Client: The target is a STAS domain-containing protein from Luteimicrobium.

Target sequence: MHEQNNRTDPAGEPDGASVDVADELVGASIDEVSGVERDPGDVGVIVGSQRVRIVLAGEIDIDLEHDLRDAIGDAEDTGLPIEIDAHHVTFIDSSGVSFLAELASRANPPVRVLRAPPSMRFLLTVTRLDELVELVDVDPGLD

Starting minibinder: PPYNYLYFFLKYDAFNYSEEEIRRIVREILREQGIDPDEVKVRKRRLPDGDIELTVTIYGDGQPAVLRFRRPAQ

The predicted pose of the binder on its target:
Amino acid sequence: MHEQNNRTDPAGEPDGASVDVADELVGASIDEVSGVERDPGDVGVIVGSQRVRIVLAGEIDIDLEHDLRDAIGDAEDTGLPIEIDAHHVTFIDSSGVSFLAELASRANPPVRVLRAPPSMRFLLTVTRLDELVELVDVDPGLD
Amino acid sequence: PPYNYLYFFLKYDAFNYSEEEIRRIVREILREQGIDPDEVKVRKRRLPDGDIELTVTIYGDGQPAVLRFRRPAQ
């Protein structure tokens, strides 16, 4: 009487079956964090001797409305030329861009936007805000 | 205007059009600006609170540009 309790025959080969649990977790988790970790949106103002800089970081959208409005007001109150440091922006949508547009429409001389990431540059192009600001690929310093 | 016809069309008019019509109009607006995008994606979706979100993603010359708008459901 041979009775092989190797009914676990392919059970020992779970790859096809249900390593799906691992696949499911890995797929979802990896996709969700496969990109660069991103901070919540943040905005700051740095006043130099000759220029004021609005520093943007993370995701710039409607959630930053109050902070952006405050930062823009603070920068305008200095009376200095305004720069926007966009190097650490990871996302910006049309809501974020509308604040930039309001600032750019009032600024004299034109606002300089420093080191804008490619997606932000393209958004500025399709909205034609690139015609109102000066895009600068380098950090000129806060002199 | 400092930021253009595309923004105002999407904010005020686009919700009255189908996704395909929006795509066609957006492409036409961009072409008149001298922009020939690789692709324009348009999505309307109902949000949990009942509002409609319009997302227009324009692919060209590298990274996409995302424009997002929200309106109460009809």

Consultant: All structures and binding outcomes here are computed predictions, untested by experiment.

Client: What does the binder swap Ala65→Ile do? The alanine sits against target Phe122 and Leu123.

Consultant: Predicted binding is greatly reduced, and no reliable pose emerges. This strand position probably lacks room for a branched side chain.

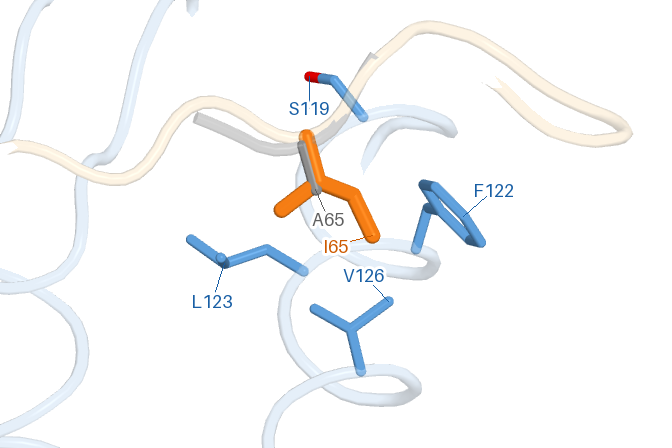
Ala65→Ile is overlaid on the earlier pose, old side chain gray, new orange, and target Ser119, Phe122, Leu123 and Val126 blue. Here and below, any dashes link polar atoms that lie close in one sampled model; the discussion ignores those that don't recur across predictions.

Client: And Gln33→Asn with Tyr59→Ser? The glutamine hydrogen-bonds to the target's Val126 backbone and touches its Arg128; the tyrosine grazes target Phe122.

Consultant: This candidate ranks far lower, with no dependable placement. Asparagine may be too short for that bond, though either swap could be responsible.

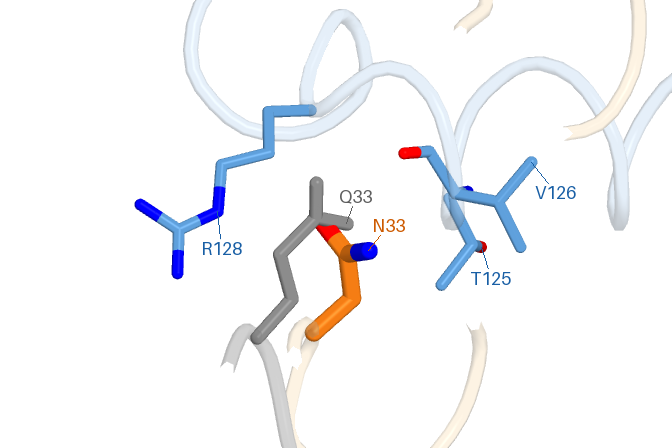
Gln33→Asn is shown beside target Thr125, Val126 and Arg128.

Client: What about Tyr3→Pro and Tyr7→Met? The first tyrosine contacts target Ala101 and Leu129, the second target Ser94.

Consultant: Predicted affinity increases greatly, making this the current lead. The methionine touches target Ser94 and Thr127, the proline brushes target Arg128, and binder Asn4 loses its bond to target Val126. Flexible methionine may fit better, or proline may steady the loop.

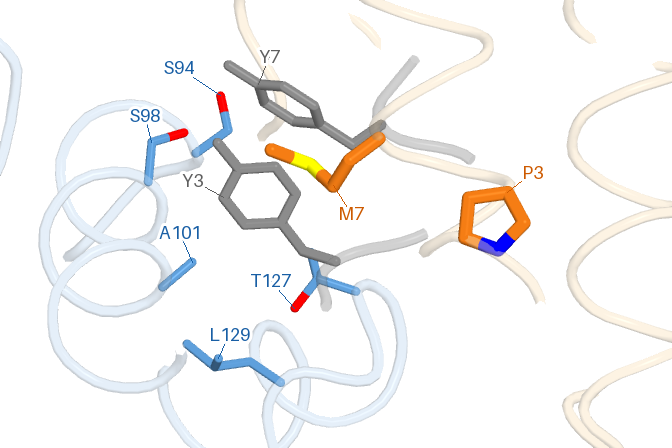
Tyr3→Pro and Tyr7→Met appear with target Ser94, Ser98, Ala101, Thr127 and Leu129.

Client: On that lead, how do Leu6→Asn and Ile35→Leu fare? Both original residues touch target Val126, and the isoleucine also meets target Thr125.

Consultant: The candidate is predicted to bind much more weakly and has no convincing pose. Added polarity or altered branching may disrupt the hydrophobic cluster around the valine.

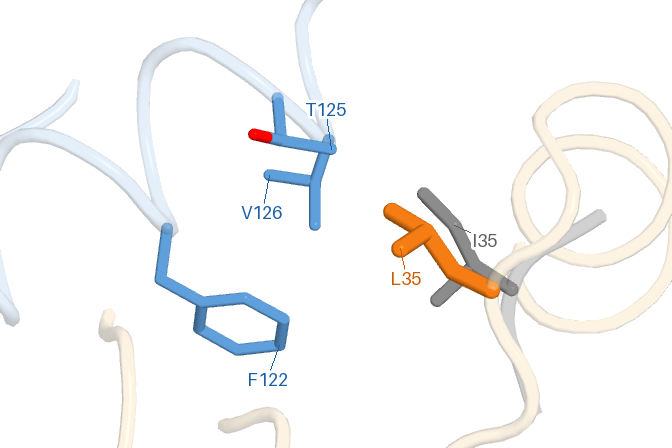
Ile35→Leu is overlaid on the earlier pose near target Phe122, Thr125 and Val126.

Client: And Leu30→Gln with Tyr59→Phe? The leucine rests on target Val126, while the tyrosine skims target Phe122.

Consultant: Predicted affinity decreases sharply. The phenylalanine stays marginal. Binder Gln30 bonds to the target's Val126 backbone, but binder Gln33 loses that bond, and binder Val66 loses its backbone bond to target Ser94. The two glutamines may be competing.

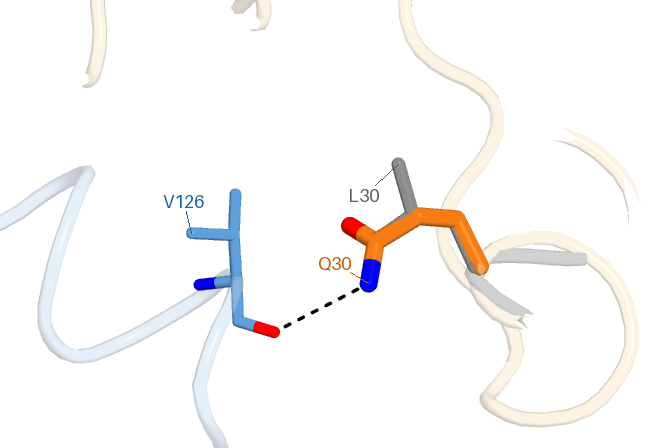
Leu30→Gln is shown in the new pose with target Val126.

Client: What of Tyr17→Phe and Gly60→Ala? The tyrosine has no lasting contact, and the glycine just reaches target Phe122.

Consultant: The pair ranks lower. The alanine presses against that ring and the pose shifts, so its methyl may be crowding the site.

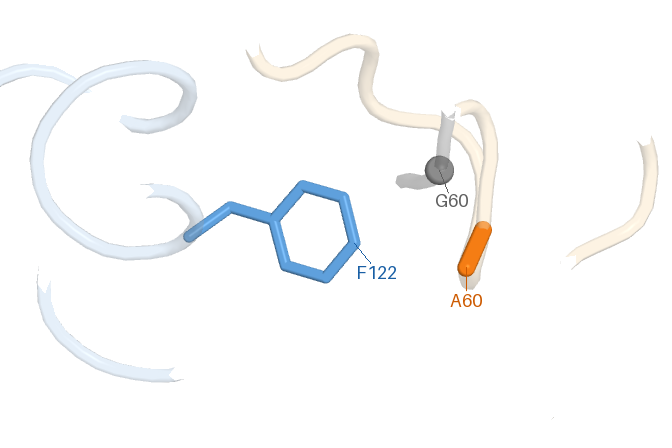
Gly60→Ala appears next to target Phe122.

Client: How about Thr57→Ile, where the threonine has no consistent target contact?

Consultant: Predicted binding is improved, and the swap joins the current lead. In a shifted pose, the isoleucine and binder Thr55 meet target Ile30, binder Pro64 meets target Val33, and binder Lys41 hydrogen-bonds to target Ser29. A nonpolar side chain apparently recruits another hydrophobic patch.

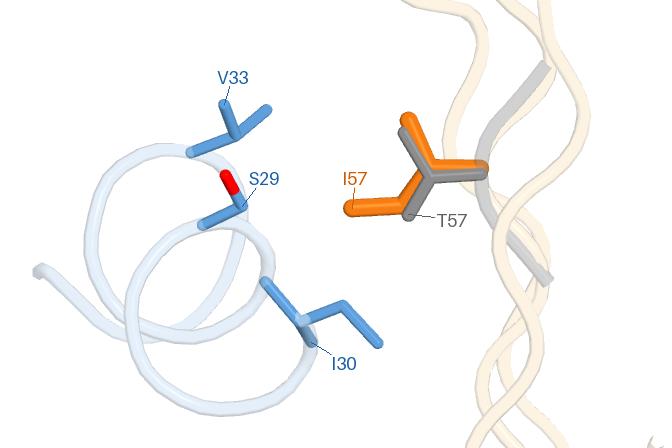
Thr57→Ile is shown in the new pose with target Ser29, Ile30 and Val33.

Client: And Arg71→Leu, also at a position without steady contact?

Consultant: Predicted affinity decreases. The leucine gains no partner, while binder Val66 loses its contact with target Asp93 and its backbone bond to target Ser94. The strand may be disturbed indirectly.

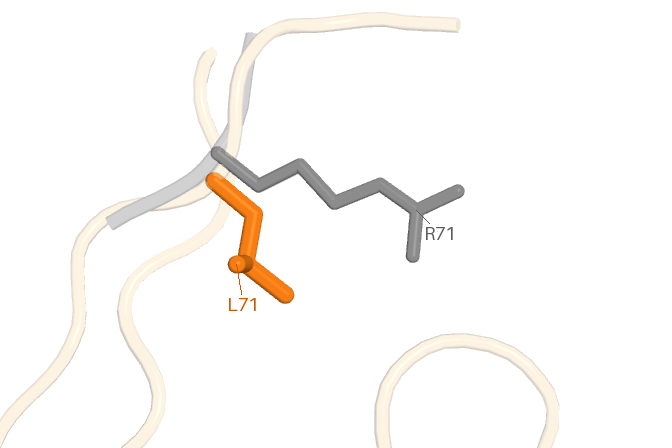
Arg71→Leu is shown with no target residue nearby.

Client: What about Phe15→Arg with Asp61→Tyr? Neither original residue regularly touches the target.

Consultant: This candidate ranks far below the current lead. The tyrosine lies against target Phe122 and the arginine finds no partner, which does not explain the drop.

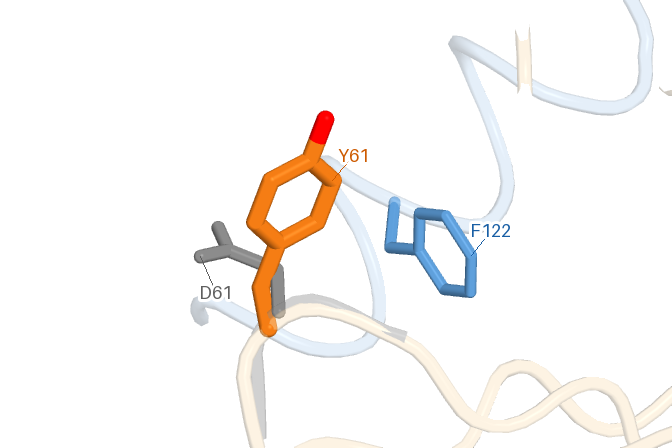
Asp61→Tyr appears in the new pose beside target Phe122.

Client: And Asn4→Gly with Phe8→Asn? The asparagine now only brushes target Thr127, Arg128 and Leu129; the phenylalanine has no stable contact.

Consultant: It is predicted to bind more tightly, so both swaps carry forward. The glycine forms a backbone-to-backbone bond with target Thr127. The backbone of binder Pro1 bonds to target Arg128, and binder Pro3 settles against target Arg128 and Glu131, although binder Leu6 leaves target Val126. Glycine plausibly lets the loop approach, but neither swap is tested alone.

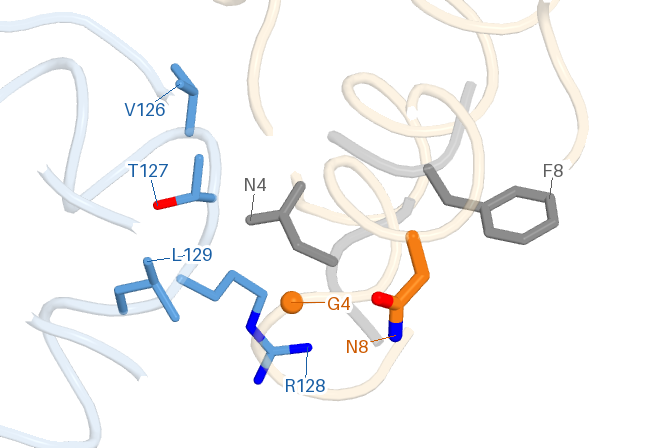
Asn4→Gly and Phe8→Asn are shown with target Val126, Thr127, Arg128 and Leu129.

Client: What if Glu32→Ser accompanies Asp61→Tyr? The glutamate lacks a partner, while the aspartate now touches target Phe122.

Consultant: Predicted binding is reduced. The tyrosine keeps that contact, the serine adds none, and binder Met7 loses target Val97. An aromatic ring here seems to offer no advantage in either pairing.

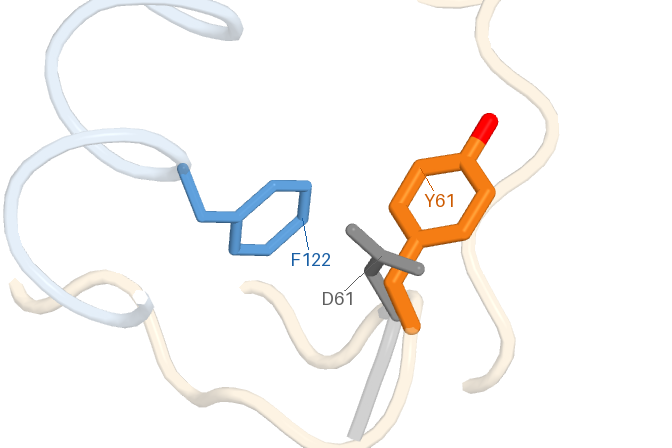
Asp61→Tyr is drawn in the new pose against target Phe122.

Client: How do Pro3→Glu and Ile57→Ala fare? The proline contacts target Arg128, Glu131 and Leu132, and the isoleucine target Ile30.

Consultant: Predicted affinity decreases steeply. The pose moves, the glutamate bonds to target Ser98, and binder Pro1 loses its bond to target Arg128. The alanine still reaches target Ile30. A displaced loop and less hydrophobic surface could both contribute.

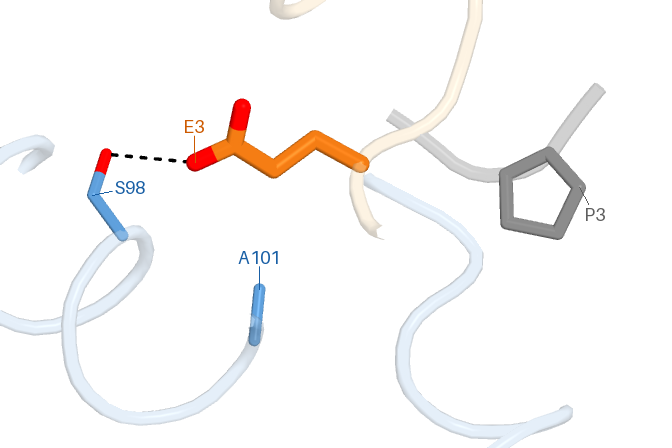
Pro3→Glu appears in the new pose with target Ser98 and Ala101.

Client: And Phe15→Arg with Glu32→Ser, both at positions without regular contact?

Consultant: That combination ranks lower. Neither new residue engages the target, and binder Met7 loses target Ser98. The cause is unclear.

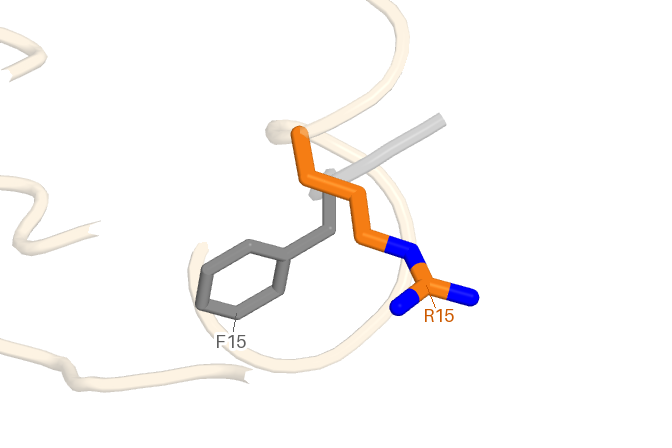
Phe15→Arg is shown with no target residue in range.

Client: What does Arg43→Gln do? The arginine grazes target Asp31.

Consultant: Predicted binding is essentially unchanged, and the current lead keeps its arginine. The glutamine makes no steady contact, suggesting that the opposite charges contribute little.

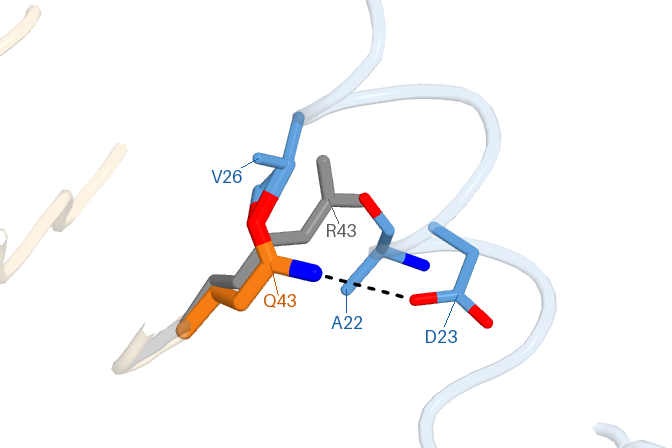
Arg43→Gln is drawn in the new pose near target Ala22, Asp23 and Val26.

Client: And Gly4→Pro with Leu67→Val? The glycine bonds to target Thr127; the leucine rests on target Ser94 and Leu123.

Consultant: The candidate is predicted to bind far more weakly. The proline touches target Thr127 without the bond, the loop loses contacts with target Arg128 and Glu131, and the valine scarcely reaches the leucine's partners. Proline's missing amide hydrogen and valine's shorter reach are both plausible causes.

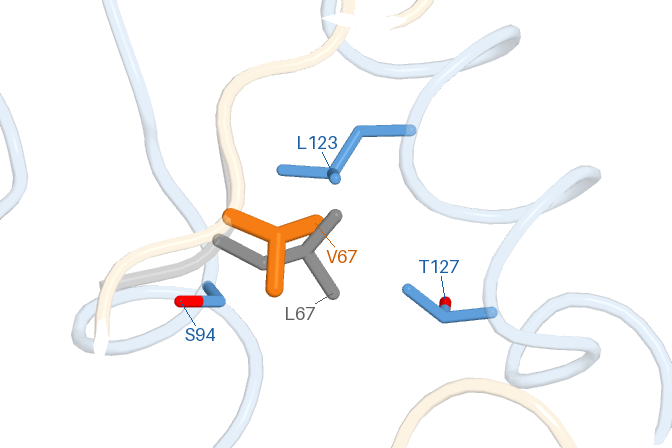
Leu67→Val is shown with target Ser94, Leu123 and Thr127.

Client: What about Gln33→Trp and Ile58→Phe? The glutamine bonds to target Val126 and touches target Arg128; the isoleucine contacts target Phe122 and Val126.

Consultant: Predicted binding is strongly reduced. Both rings keep the packing partners, but the hydrogen bond disappears, as do several contacts from binder Pro1 and Pro3. The added bulk probably fits poorly.

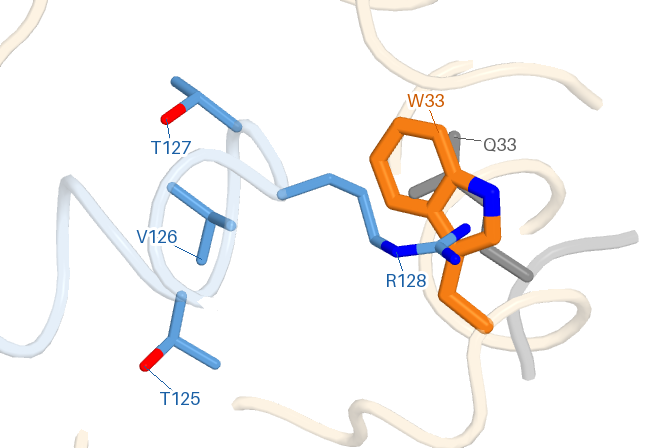
Gln33→Trp appears beside target Thr125, Val126, Thr127 and Arg128.

Client: And Pro2→Asp with Gln63→Met? The proline skims target Arg128. The glutamine touches target Pro118, Ser119 and Phe122, bonding to that serine's backbone.

Consultant: Predicted affinity decreases. The aspartate stays peripheral, and the methionine retains only target Pro118. Losing the amide's hydrogen bond may be the cost.

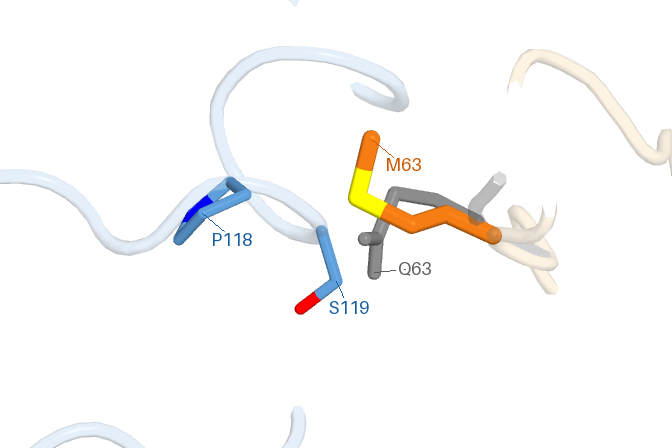
Gln63→Met is shown in the new pose with target Pro118 and Ser119.

Client: How about Leu67→Val with Phe69→Ser? Both originals contact target Ser94, and the leucine also meets target Leu123.

Consultant: This one ranks much lower. The pose shifts, with the valine keeping only target Ser94 and the serine hardly reaching it. Binder Arg68 gains a salt bridge to target Glu59, apparently too little to offset the lost packing.

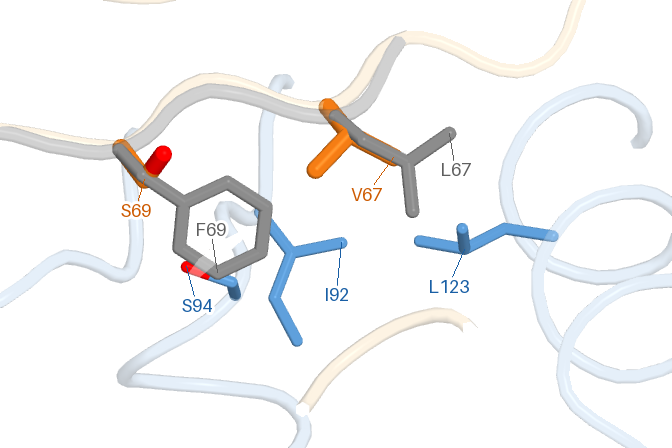
Leu67→Val and Phe69→Ser appear in the new pose with target Ile92, Ser94 and Leu123.

Client: And Pro3→Lys with Arg43→Gln? The proline sits against target Arg128, Glu131 and Leu132, while the arginine brushes target Asp31.

Consultant: Predicted binding is reduced. The lysine has no lasting contact, the glutamine grazes target Glu24, and the loop loses its bonds to target Thr127 and Arg128. Since Arg43→Gln alone is neutral, replacing the proline is the likelier cause.

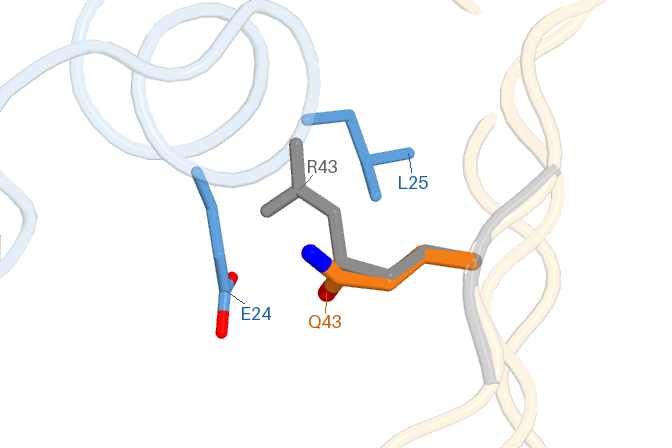
Arg43→Gln is drawn in the new pose near target Glu24 and Leu25.

Client: Which design ranks highest overall?

Consultant: The one carrying Tyr3→Pro, Asn4→Gly, Tyr7→Met, Phe8→Asn and Thr57→Ile. It is predicted to bind far more tightly than the start, with a confidently modelled interface.

Final sequence: PPPGYLMNFLKYDAFNYSEEEIRRIVREILREQGIDPDEVKVRKRRLPDGDIELTVIIYGDGQPAVLRFRRPAQ

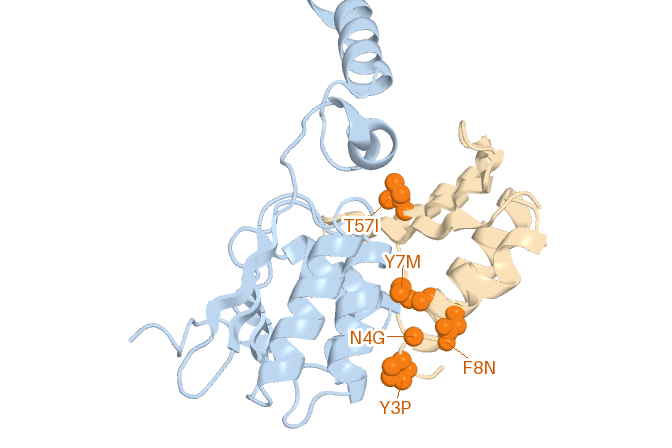
The final complex shows the target in pale blue, the binder in pale orange and the changed side chains as orange spheres.

Client: What does this target want from a binder?

Consultant: The predictions favor a closely fitted binder strand: Gln63 bonding to target Ser119, small Ala65 against target Phe122 and Leu123, the Val66 backbone paired with target Ser94, and positive Arg68 bridging to target Asp93, flanked by large nonpolar binder Leu67 and Phe69.

Around target Val126, they favor the binder's aliphatic Leu30, Ile35 and Ile58, with its Gln33 supplying a hydrogen bond. Binder Pro3 and Gly4 suit a loop held against target Thr127 and Arg128, flexible binder Met7 covers target Val97 and Ser98, and hydrophobic binder Ile57 reaches target Ile30.

On the binder, they disfavor bulk at 33, 58 or 65, charge at 3, polarity at 30, proline at 4, and shorter side chains at 67 and 69. Most of those warnings rest on paired swaps, so the individual causes remain inferences.